The target is ribosome-binding factor A from Thermodesulfobium.

Target sequence: MSVKAERLKETIRKELAVLLYELKDVRIKSMVSIMELDMSSDHKNIKVWVSIYGDEKSKEETMKGLVSASRFLRGELARRIGLKYAPQILFAIDNSLERGDKIFEILKKIEH
Starting binder, the first baseline: SRAARRRRRRLLRRIRRVLREMKKVVPDTDENRDLLRQIWELARKQDPDEIRRYVHAVEDVLVRLEARRRRAAQ

The two are predicted to dock like this:
């Protein structure tokens, strides 16, 4: 991946982290962290791997909220960054941080 | 392996840098200083893949705290 593509990917990641924080969907009850962002070479598709802190019910509800917001996030992301195409955004769960549940508790206290 | 040790060192340097930036944006309290120290101690115990995931989680919170501060200034 080129230096330009890596910089764009980082910009998208940062803006998306803010946009996810701004979502008002009541189903989004848990802390969400972006673990990996995979962008297609034509910049038309973005797969966002997220880790979600909480029990399985909270994770399910949060995922439903994220999926429901995908179209809105697509539009907002493209508008804020000035992307030529509004990219399709797909969310996927990354469960690897279950061993690090303590990290989420600490971060929640810091962010609160 | 030698490559894994190098990757681990790079990731630890990265999380230390992110924690330093976070210290600048949170209130300077004993609680926050202790919480940041706990993150560092947790990270030091992990393999490189876990440290990388910690980096992302901490960076996301940093970005959100910075955005919150910008909105409050407006």
């Amino acid at each position: 991946m080129s230096v330009k593509a890596e910089r764009l990917k980082e910009t998208i990641r940062k803006e998306l982290a803010v946009l996810l924080y701004e979502l008002k969907d009541v189903r989004i009850k848990s802390m969400v962290s972006i673990m990996e962002l995979d962008m297609s070479s034509d910049h038309k598709n973005i797969k966002v791997w997220v880790s979600i802190y909480g029990d399985e019910k909270s994770k399910e509800e949060t995922m439903k909220g994220l999926v429901s917001a995908s179209r809105f996030l697509r539009g907002e992301l493209a508008r804020r960054i000035g992307l030529k195409y509004a990219p399709q955004i797909l969310f996927a769960i990354d469960n690897s941080l279950e061993r690090g549940d303590k990290i989420f508790e600490i971060l929640k206290k810091i962010e609160h | 392996s030698r490559a894994a040790r190098r990757r681990r060192r790079r990731l630890l340097r990265r999380i230390r840098r992110v924690l330093r930036e976070m210290k600048k944006v949170v209130p300077d309290t004993d609680e926050n200083r202790d919480l940041l120290r706990q993150i560092w101690e947790l990270a030091r115990k992990q393999d490189p893949d876990e440290i990388r995931r910690y980096v992302h989680a901490v960076e996301d919170v940093l970005v959100r705290l910075e955005a919150r501060r910008r909105r409050a200034a407006q």

Every structure and every verdict on binding below is computed, not measured.

## Candidate 1: Leu65 to Ile

Against the target, the Leu65 to Ile variant is predicted to perform on par with the baseline. Leu65, on the binder's third helix, lies against the target's Glu111; Ile65 touches Glu111 and Ile110 only lightly. Nearby, the binder's Arg68 gains a salt bridge with Glu111 and contact with Tyr21, while His56 loses a hydrogen bond to Arg13. Leucine and isoleucine are similar in size and greasiness, which probably explains the small effect. The starting design remains the baseline.

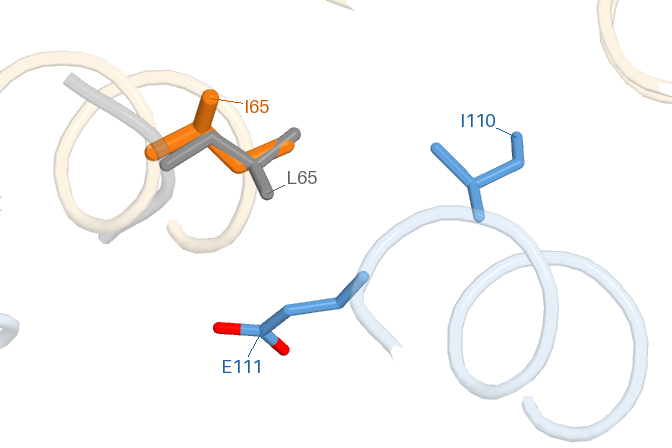
Close-up of Leu65 to Ile, with the old side chain in gray, the new one in orange and the target's Ile110 and Glu111 in blue. Each close-up shows one of several predicted models, with close polar atoms joined by dashes; the text goes by what most predictions agree on, which may be fewer bonds.

## Candidate 2: Gln38 to Tyr and Arg71 to Gln

The predicted call for Gln38 to Tyr with Arg71 to Gln is reduced binding. On helix 2, Gln38 rests against the target's Ile106, and Tyr38 adds contact with Lys102. On helix 3, Arg71 forms a salt bridge with the target's Glu22, whereas Gln71 holds no steady contact. The binder's Ile39 also loses its contact with Leu107. Glutamine carries no charge to pair with Glu22, a likely part of the cost, but the two changes are not separated. The baseline is unchanged.

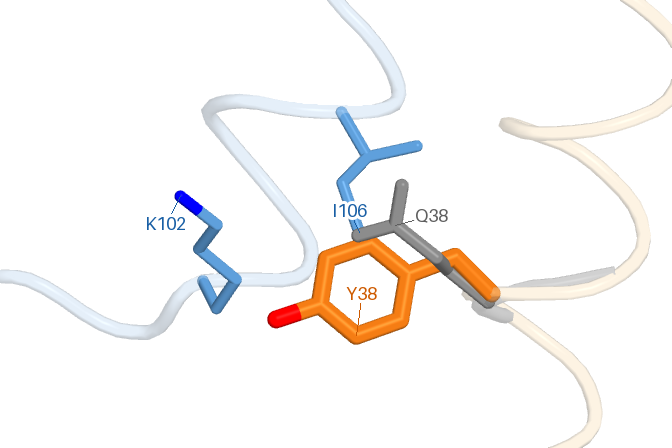
Close-up of Gln38 to Tyr beside the target's Lys102 and Ile106.

## Candidate 3: Ile39 to Lys and Arg53 to Phe

With Ile39 to Lys and Arg53 to Phe in place, predicted target binding is greatly diminished. In the baseline, Ile39 on helix 2 sits against the target's Ile103, Ile106 and Leu107, while Arg53 on helix 3 contacts Met35, Ser96 and Leu97 and hydrogen-bonds to Ser96. The model finds no dependable placement for the double variant, so its new contacts cannot be read. A charged lysine probably suits that greasy patch poorly, though the pair leaves the blame unassigned. The starting design stays the baseline.

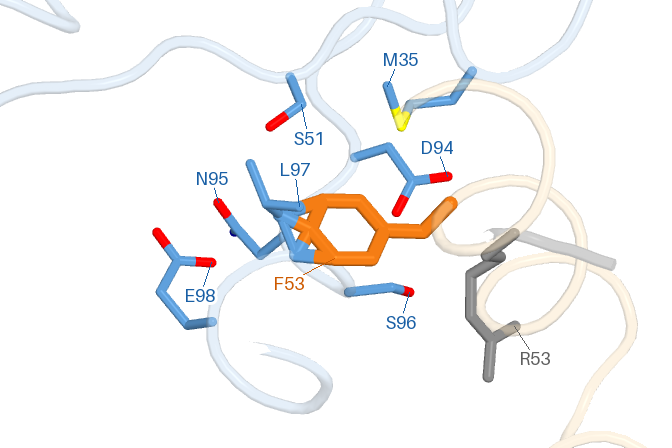
Close-up of Arg53 to Phe near the target's Met35, Ser96 and Leu97.

## Candidate 4: Met22 to Glu and Leu36 to Phe

If the binder takes on Met22 to Glu and Leu36 to Phe, its engagement with the target is predicted to be severely impaired. Met22 on helix 1 and Leu36 on helix 2 both lean on the target's Ile110. Once both are replaced, the model no longer settles on a reliable arrangement. Glutamate's charge is a plausible problem beside a greasy isoleucine, but the test does not isolate it from the phenylalanine. The baseline does not move.

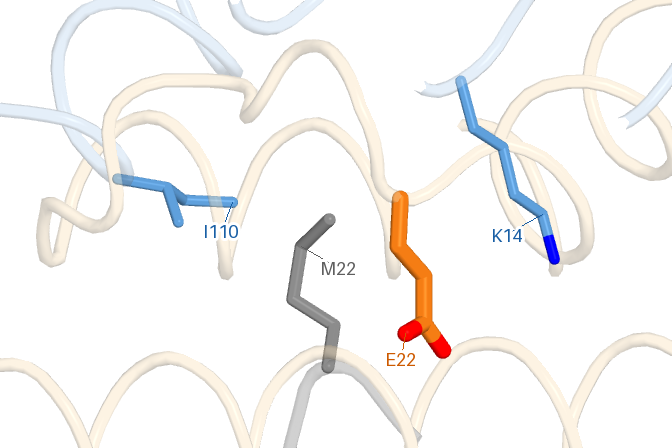
Close-up of Met22 to Glu, laid onto the earlier design's pose, with the target's Lys14 and Ile110.

## Candidate 5: Glu59 to Gln and Arg68 to Met

Put simply, Glu59 to Gln with Arg68 to Met is predicted to make this binder stick to the target just as before. Both positions are on helix 3. Glu59 gives up a salt bridge with the target's Arg13, and Gln59 finds no steady replacement. Arg68 gives up a hydrogen bond to the backbone of Glu111, and Met68 only grazes Tyr21. Tyr54 also loses contact with Leu97, and the binder's Arg71 comes near the target's Arg80, a like charge. The binder's Asp60 still pairs with Arg13, which may cushion the loss. The starting design is kept.

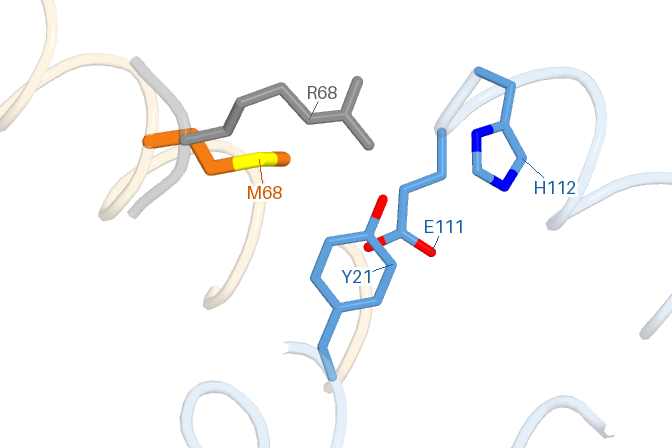
Close-up of Arg68 to Met near the target's Tyr21, Glu111 and His112.

## Candidate 6: Val61 to Ala

Against the target, the Val61 to Ala variant is predicted to perform far better than the baseline. Val61, on helix 3, touches the target's Leu107 and Glu111; Ala61 keeps only Leu107. Around it, Arg64 gains contact with Met31 and Arg68 with Glu111. In exchange, Ile39 loses Leu107, and Arg53 and His56 lose hydrogen bonds to Ser96 and Arg13. The smaller alanine may leave the neighboring arginines more room, but this mixed exchange does not account for so large a gain. This variant becomes the new baseline.

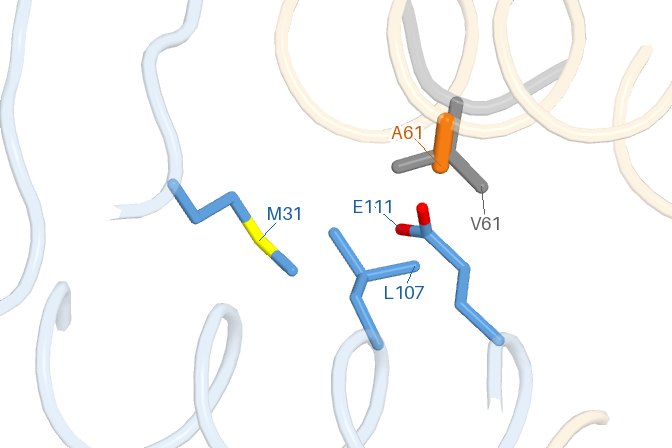
Close-up of Val61 to Ala beside the target's Met31, Leu107 and Glu111.

## Candidate 7: Glu59 to Leu and Arg64 to Glu

For Glu59 to Leu with Arg64 to Glu, the predicted call is a large reduction in binding. Both lie on helix 3. Glu59 pairs with the target's Arg13, though it also sits near Glu10, a like charge; Leu59 has no steady contact. Arg64 touches Tyr21 and Met31, hydrogen-bonds to the backbone of Val32 and forms a salt bridge with Glu111. Glu64 instead faces Glu111 with the same charge. That reversal likely hurts, though the pair cannot prove it. The Val61 to Ala design remains the baseline.

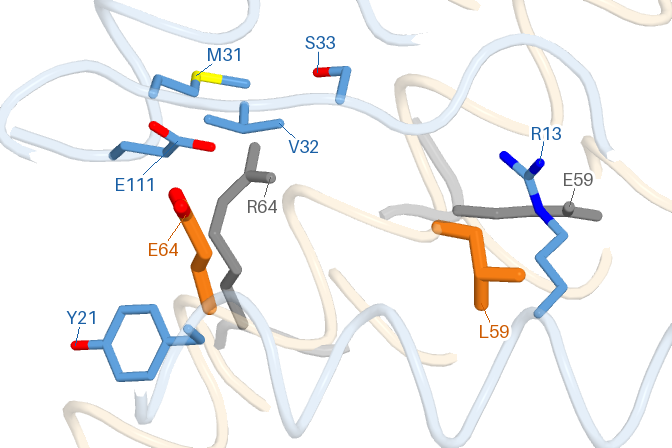
Close-up of Arg64 to Glu and Glu59 to Leu, with the target's Arg13, Tyr21, Met31, Val32 and Glu111.

## Candidate 8: His56 to Ile

With His56 to Ile, predicted target binding is greatly diminished. His56, on helix 3, lies against the target's Arg13 and Met35 and hydrogen-bonds to the backbone of Met35. Ile56 keeps the contact with Met35 but loses both the hydrogen bond and Arg13. Elsewhere, the binder's Glu50 comes near the target's Asp101, a like charge. Isoleucine's side chain cannot form hydrogen bonds, which probably matters here. The baseline holds.

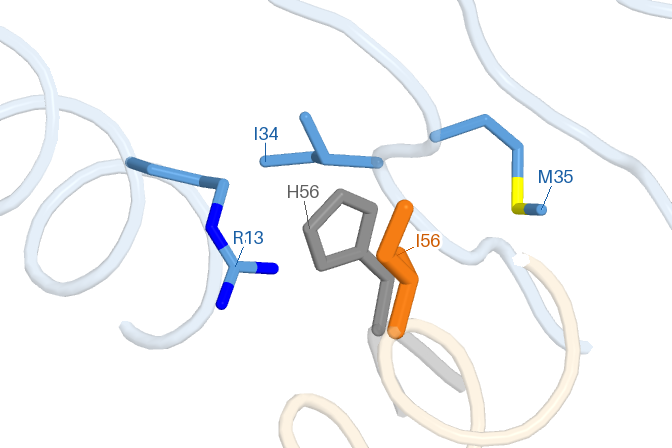
Close-up of His56 to Ile near the target's Arg13, Ile34 and Met35.

## Candidate 9: Ala57 to Met

If the binder takes on Ala57 to Met, its engagement with the target is predicted to be preserved, neither better nor worse. Ala57, on helix 3, has only light contact with the target's Ser33, Met35, Phe104 and Leu107. Met57 fills in against all four and also reaches Leu97 and Ile103, while Arg53 gains a hydrogen bond to Ser96. The contacts do not explain why this broader greasy surface brings no predicted benefit. The baseline stays as it is.

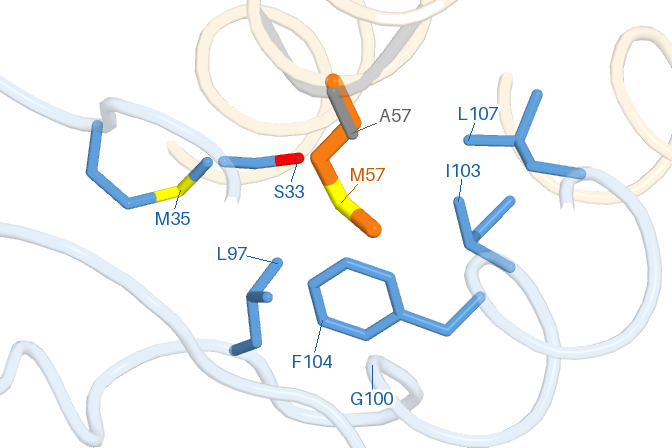
Close-up of Ala57 to Met among the target's Ser33, Met35, Leu97, Ile103, Phe104 and Leu107.

## Candidate 10: Arg68 to Lys

Put simply, Arg68 to Lys is predicted to make this binder stick to the target just as before. Arg68, near the end of helix 3, hydrogen-bonds to the backbone of the target's Glu111 and lies against that residue. Lys68 keeps the hydrogen bond but loses the broader contact. Both side chains are long and positively charged, which fits the unchanged prediction beside an acidic residue. The baseline is not replaced.

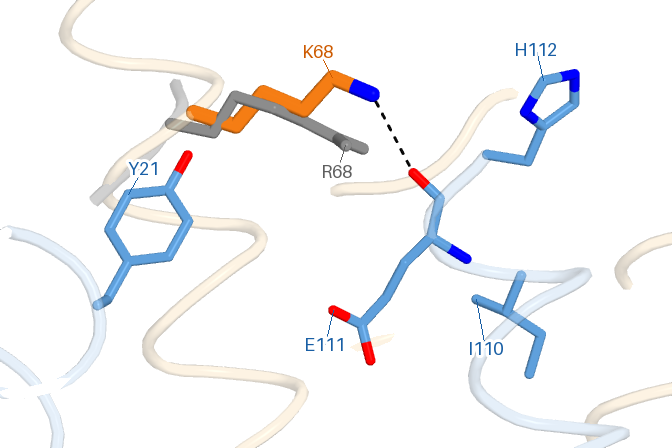
Close-up of Arg68 to Lys near the target's Tyr21, Ile110, Glu111 and His112.

## Candidate 11: Asn32 to Trp

Against the target, the Asn32 to Trp variant is predicted to perform worse than the baseline. Asn32, on helix 2, makes slight contact with the target's Ile110, and Trp32 rests firmly against it. Meanwhile the binder's Leu36 loses its own contact with Ile110. Arg53 and Tyr54 gain hydrogen bonds to Ser96 and Asp101, but Glu50 comes near Asp101, a like charge. The bulky tryptophan may simply take Leu36's place on the isoleucine. The baseline carries on unchanged.

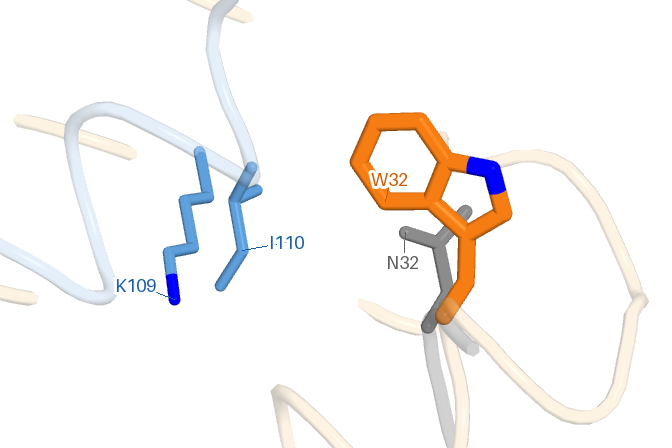
Close-up of Asn32 to Trp beside the target's Lys109 and Ile110.

## Candidate 12: Arg53 to Gln

The predicted call for Arg53 to Gln is a large reduction in binding. Arg53, on helix 3, touches the target's Met35, Ser96 and Leu97 and hydrogen-bonds to the backbone of Ser96. Gln53 retains only the contact with Leu97. A new hydrogen bond from Tyr54 to Asp101 does not rescue the prediction. Glutamine is shorter than arginine and uncharged, so it is probably less able to serve this polar, partly acidic edge of the target. The baseline stands.

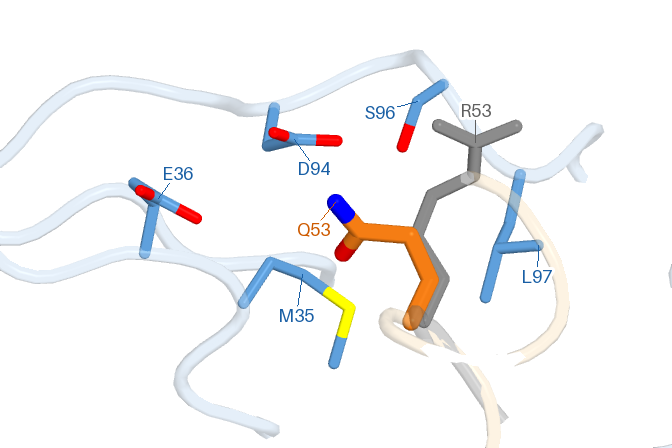
Close-up of Arg53 to Gln near the target's Met35, Glu36, Asp94, Ser96 and Leu97.

## Candidate 13: Arg53 to Lys and Val63 to Ile

With Arg53 to Lys and Val63 to Ile, predicted target binding is enhanced. Lys53 touches the target's Glu36 and Leu97, hydrogen-bonds to Ser96 and forms a salt bridge with Asp94. Ile63, also on helix 3, keeps the contacts Val63 makes with Ala17 and Val18. Tyr54 gains a hydrogen bond to the backbone of Glu98 and Ala57 gains contact with Phe104, while His56 loses Met35. Lysine's charge suits the acidic Asp94, a likely help, but the two changes are not tested apart. Both are carried forward with Ala61 as the new baseline.

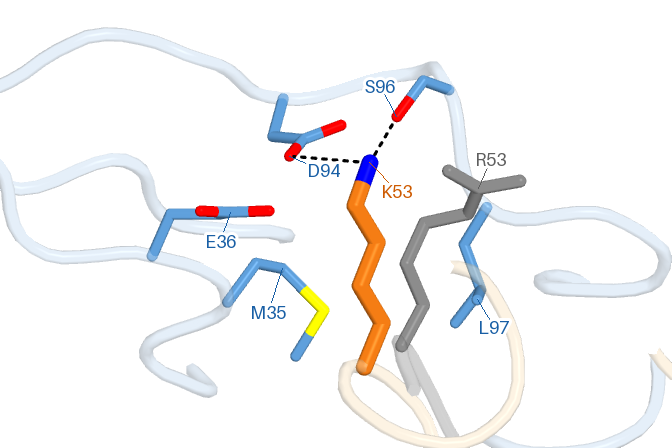
Close-up of Arg53 to Lys near the target's Met35, Glu36, Asp94, Ser96 and Leu97.

## Candidate 14: Ala61 to Arg

If the binder takes on Ala61 to Arg, its engagement with the target is predicted to be severely impaired. Ala61 sits against the target's Leu107. Arg61 adds contacts with Met31 and Glu111, a hydrogen bond to the backbone of Leu107 and a salt bridge with Glu111. The binder's Arg64, however, loses Met31. The large side chain probably crowds a spot where a small one does well, despite its longer list of contacts. The baseline keeps Ala61.

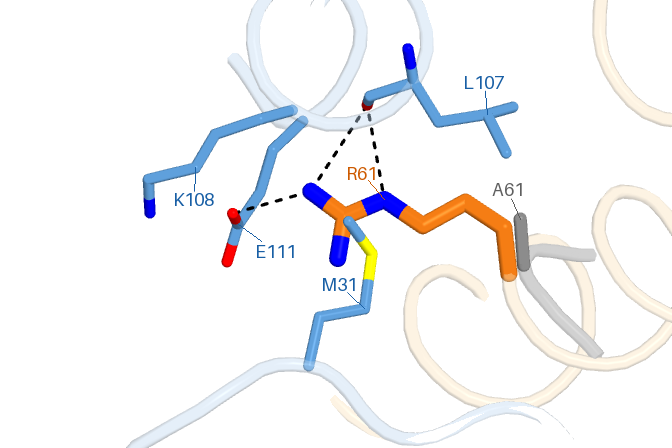
Close-up of Ala61 to Arg near the target's Met31, Leu107, Lys108 and Glu111.

## Candidate 15: Arg14 to Ala

Put simply, Arg14 to Ala is predicted to make this binder stick to the target just as before. Arg14, on helix 1, forms a salt bridge with the target's Glu10 but also sits near Arg13 and Lys14, which share its charge. Ala14 has no steady contact. Elsewhere, Val26 and Lys53 gain contact with Ile110 and Met35, and Tyr54 loses its hydrogen bond to the backbone of Glu98. The attraction and repulsion around Arg14 may roughly cancel. The baseline keeps the arginine.

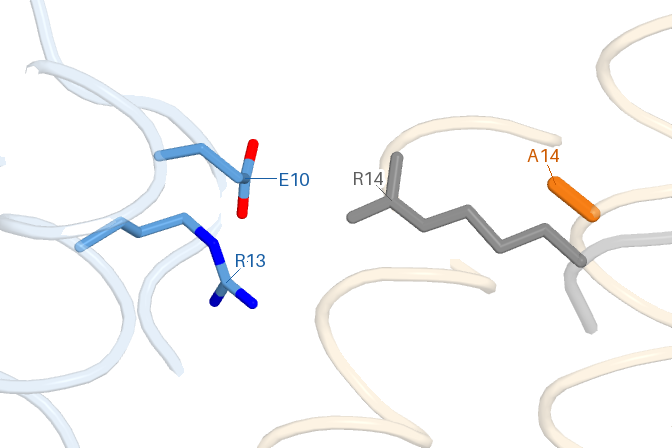
Close-up of Arg14 to Ala near the target's Glu10 and Arg13.

## Candidate 16: Val26 to Leu and Arg71 to Lys

Against the target, the variant with Val26 to Leu and Arg71 to Lys is predicted to perform on par with the baseline. Val26, in a loop, brushes the target's Ile110, and Leu26 presses more fully against it, while the binder's Leu36 loses that same residue. On helix 3, Arg71 touches Tyr21 and lies near Lys24, a like charge; Lys71 loses Tyr21 but stays near Lys24. The new greasy contact may only replace the old one. The baseline is unaltered.

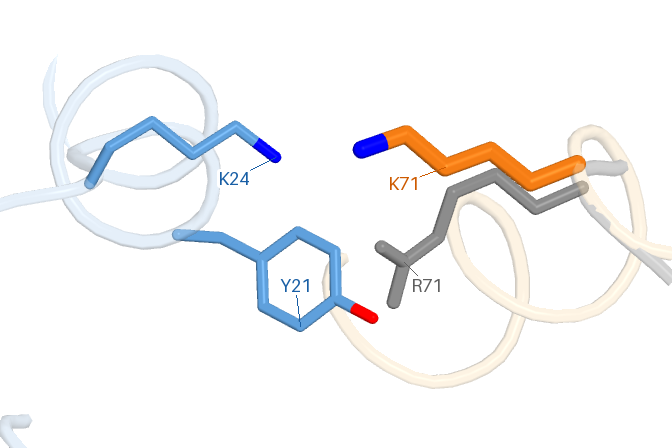
Close-up of Arg71 to Lys near the target's Tyr21 and Lys24.

## Candidate 17: Met22 to Leu

The predicted call for Met22 to Leu is no change in binding. On helix 1, both side chains rest against the target's Ile110. Lys53 gains contact with Met35 and Ala61 with Glu111, while Tyr54 loses its hydrogen bond to the backbone of Glu98. Trading one greasy side chain for another probably preserves what this position provides. The baseline retains Met22.

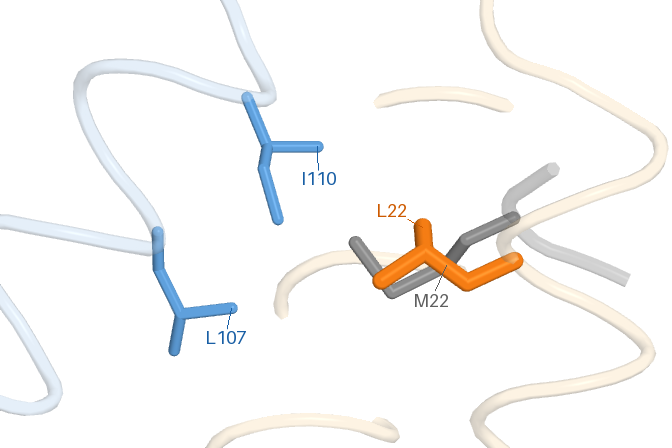
Close-up of Met22 to Leu beside the target's Leu107 and Ile110.

## Candidate 18: Ile39 to Pro and Asp60 to Leu

With Ile39 to Pro and Asp60 to Leu, predicted target binding is greatly diminished. Ile39 lies against the target's Ile103, Ile106 and Leu107. Asp60, on helix 3, forms a salt bridge with Arg13, touches Ser33 and hydrogen-bonds to the backbone of Ile34. The model offers no trustworthy placement for the pair. Proline tends to disrupt helices, and leucine cannot replace aspartate's charge, so either change could be responsible. The baseline is retained.

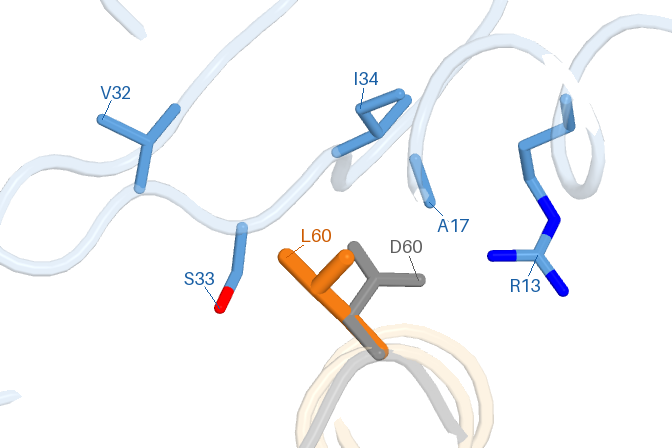
Close-up of Asp60 to Leu, laid onto the earlier design's pose, with the target's Arg13, Ser33 and Ile34.

## The best design

The overall best is candidate 13, which carries Val61 to Ala, Arg53 to Lys and Val63 to Ile. It is predicted to bind far better than the starting design.

Final binder sequence: SRAARRRRRRLLRRIRRVLREMKKVVPDTDENRDLLRQIWELARKQDPDEIRKYVHAVEDALIRLEARRRRAAQ

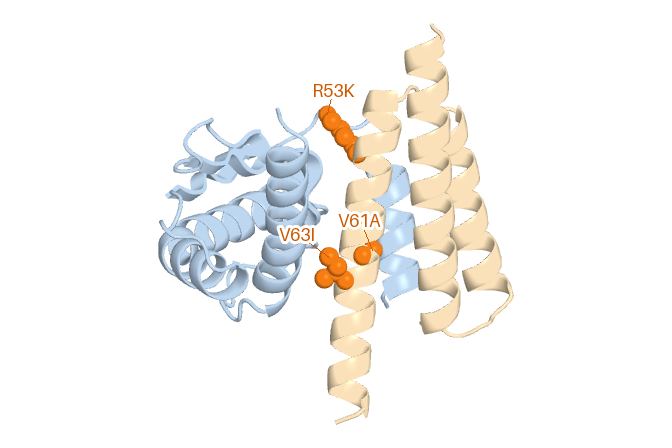
The whole final complex, with the target in pale blue, the binder in pale orange and the side chains that differ from the start as orange spheres.

## What this target favors in a binder

The predictions favor a greasy face on the binder's first two helices. Met22, Leu35, Leu36 and Ile39 cover the target's Ile103, Ile106, Leu107 and Ile110. Leucine serves as well as methionine at 22. Charge at 22 or 39, or proline at 39, appears only in pairs that fare far worse, so avoiding them is sensible but not proven. Tryptophan at 32 is predicted to hurt even though it touches Ile110.

Helix 3 needs more specific chemistry. Position 61 favors a small side chain: alanine is predicted to be far better than valine, and arginine far worse than alanine. Position 53 favors a positive charge near Asp94 and Ser96; glutamine does poorly, while lysine appears in the best design alongside Ile63, so its own share is unknown. Position 56 favors histidine over isoleucine. Arg64, facing Glu111, and Asp60, facing Arg13, look worth keeping, though each is tested only within a pair.

Other positions are more forgiving. Isoleucine at 65, methionine at 57, lysine at 68 and alanine at 14 all leave the prediction unchanged. Extra contacts alone are a poor guide: Met57 adds several without benefit, and Arg61 adds several at a heavy predicted cost. The predictions favor matching charge and size to each site over simply filling space.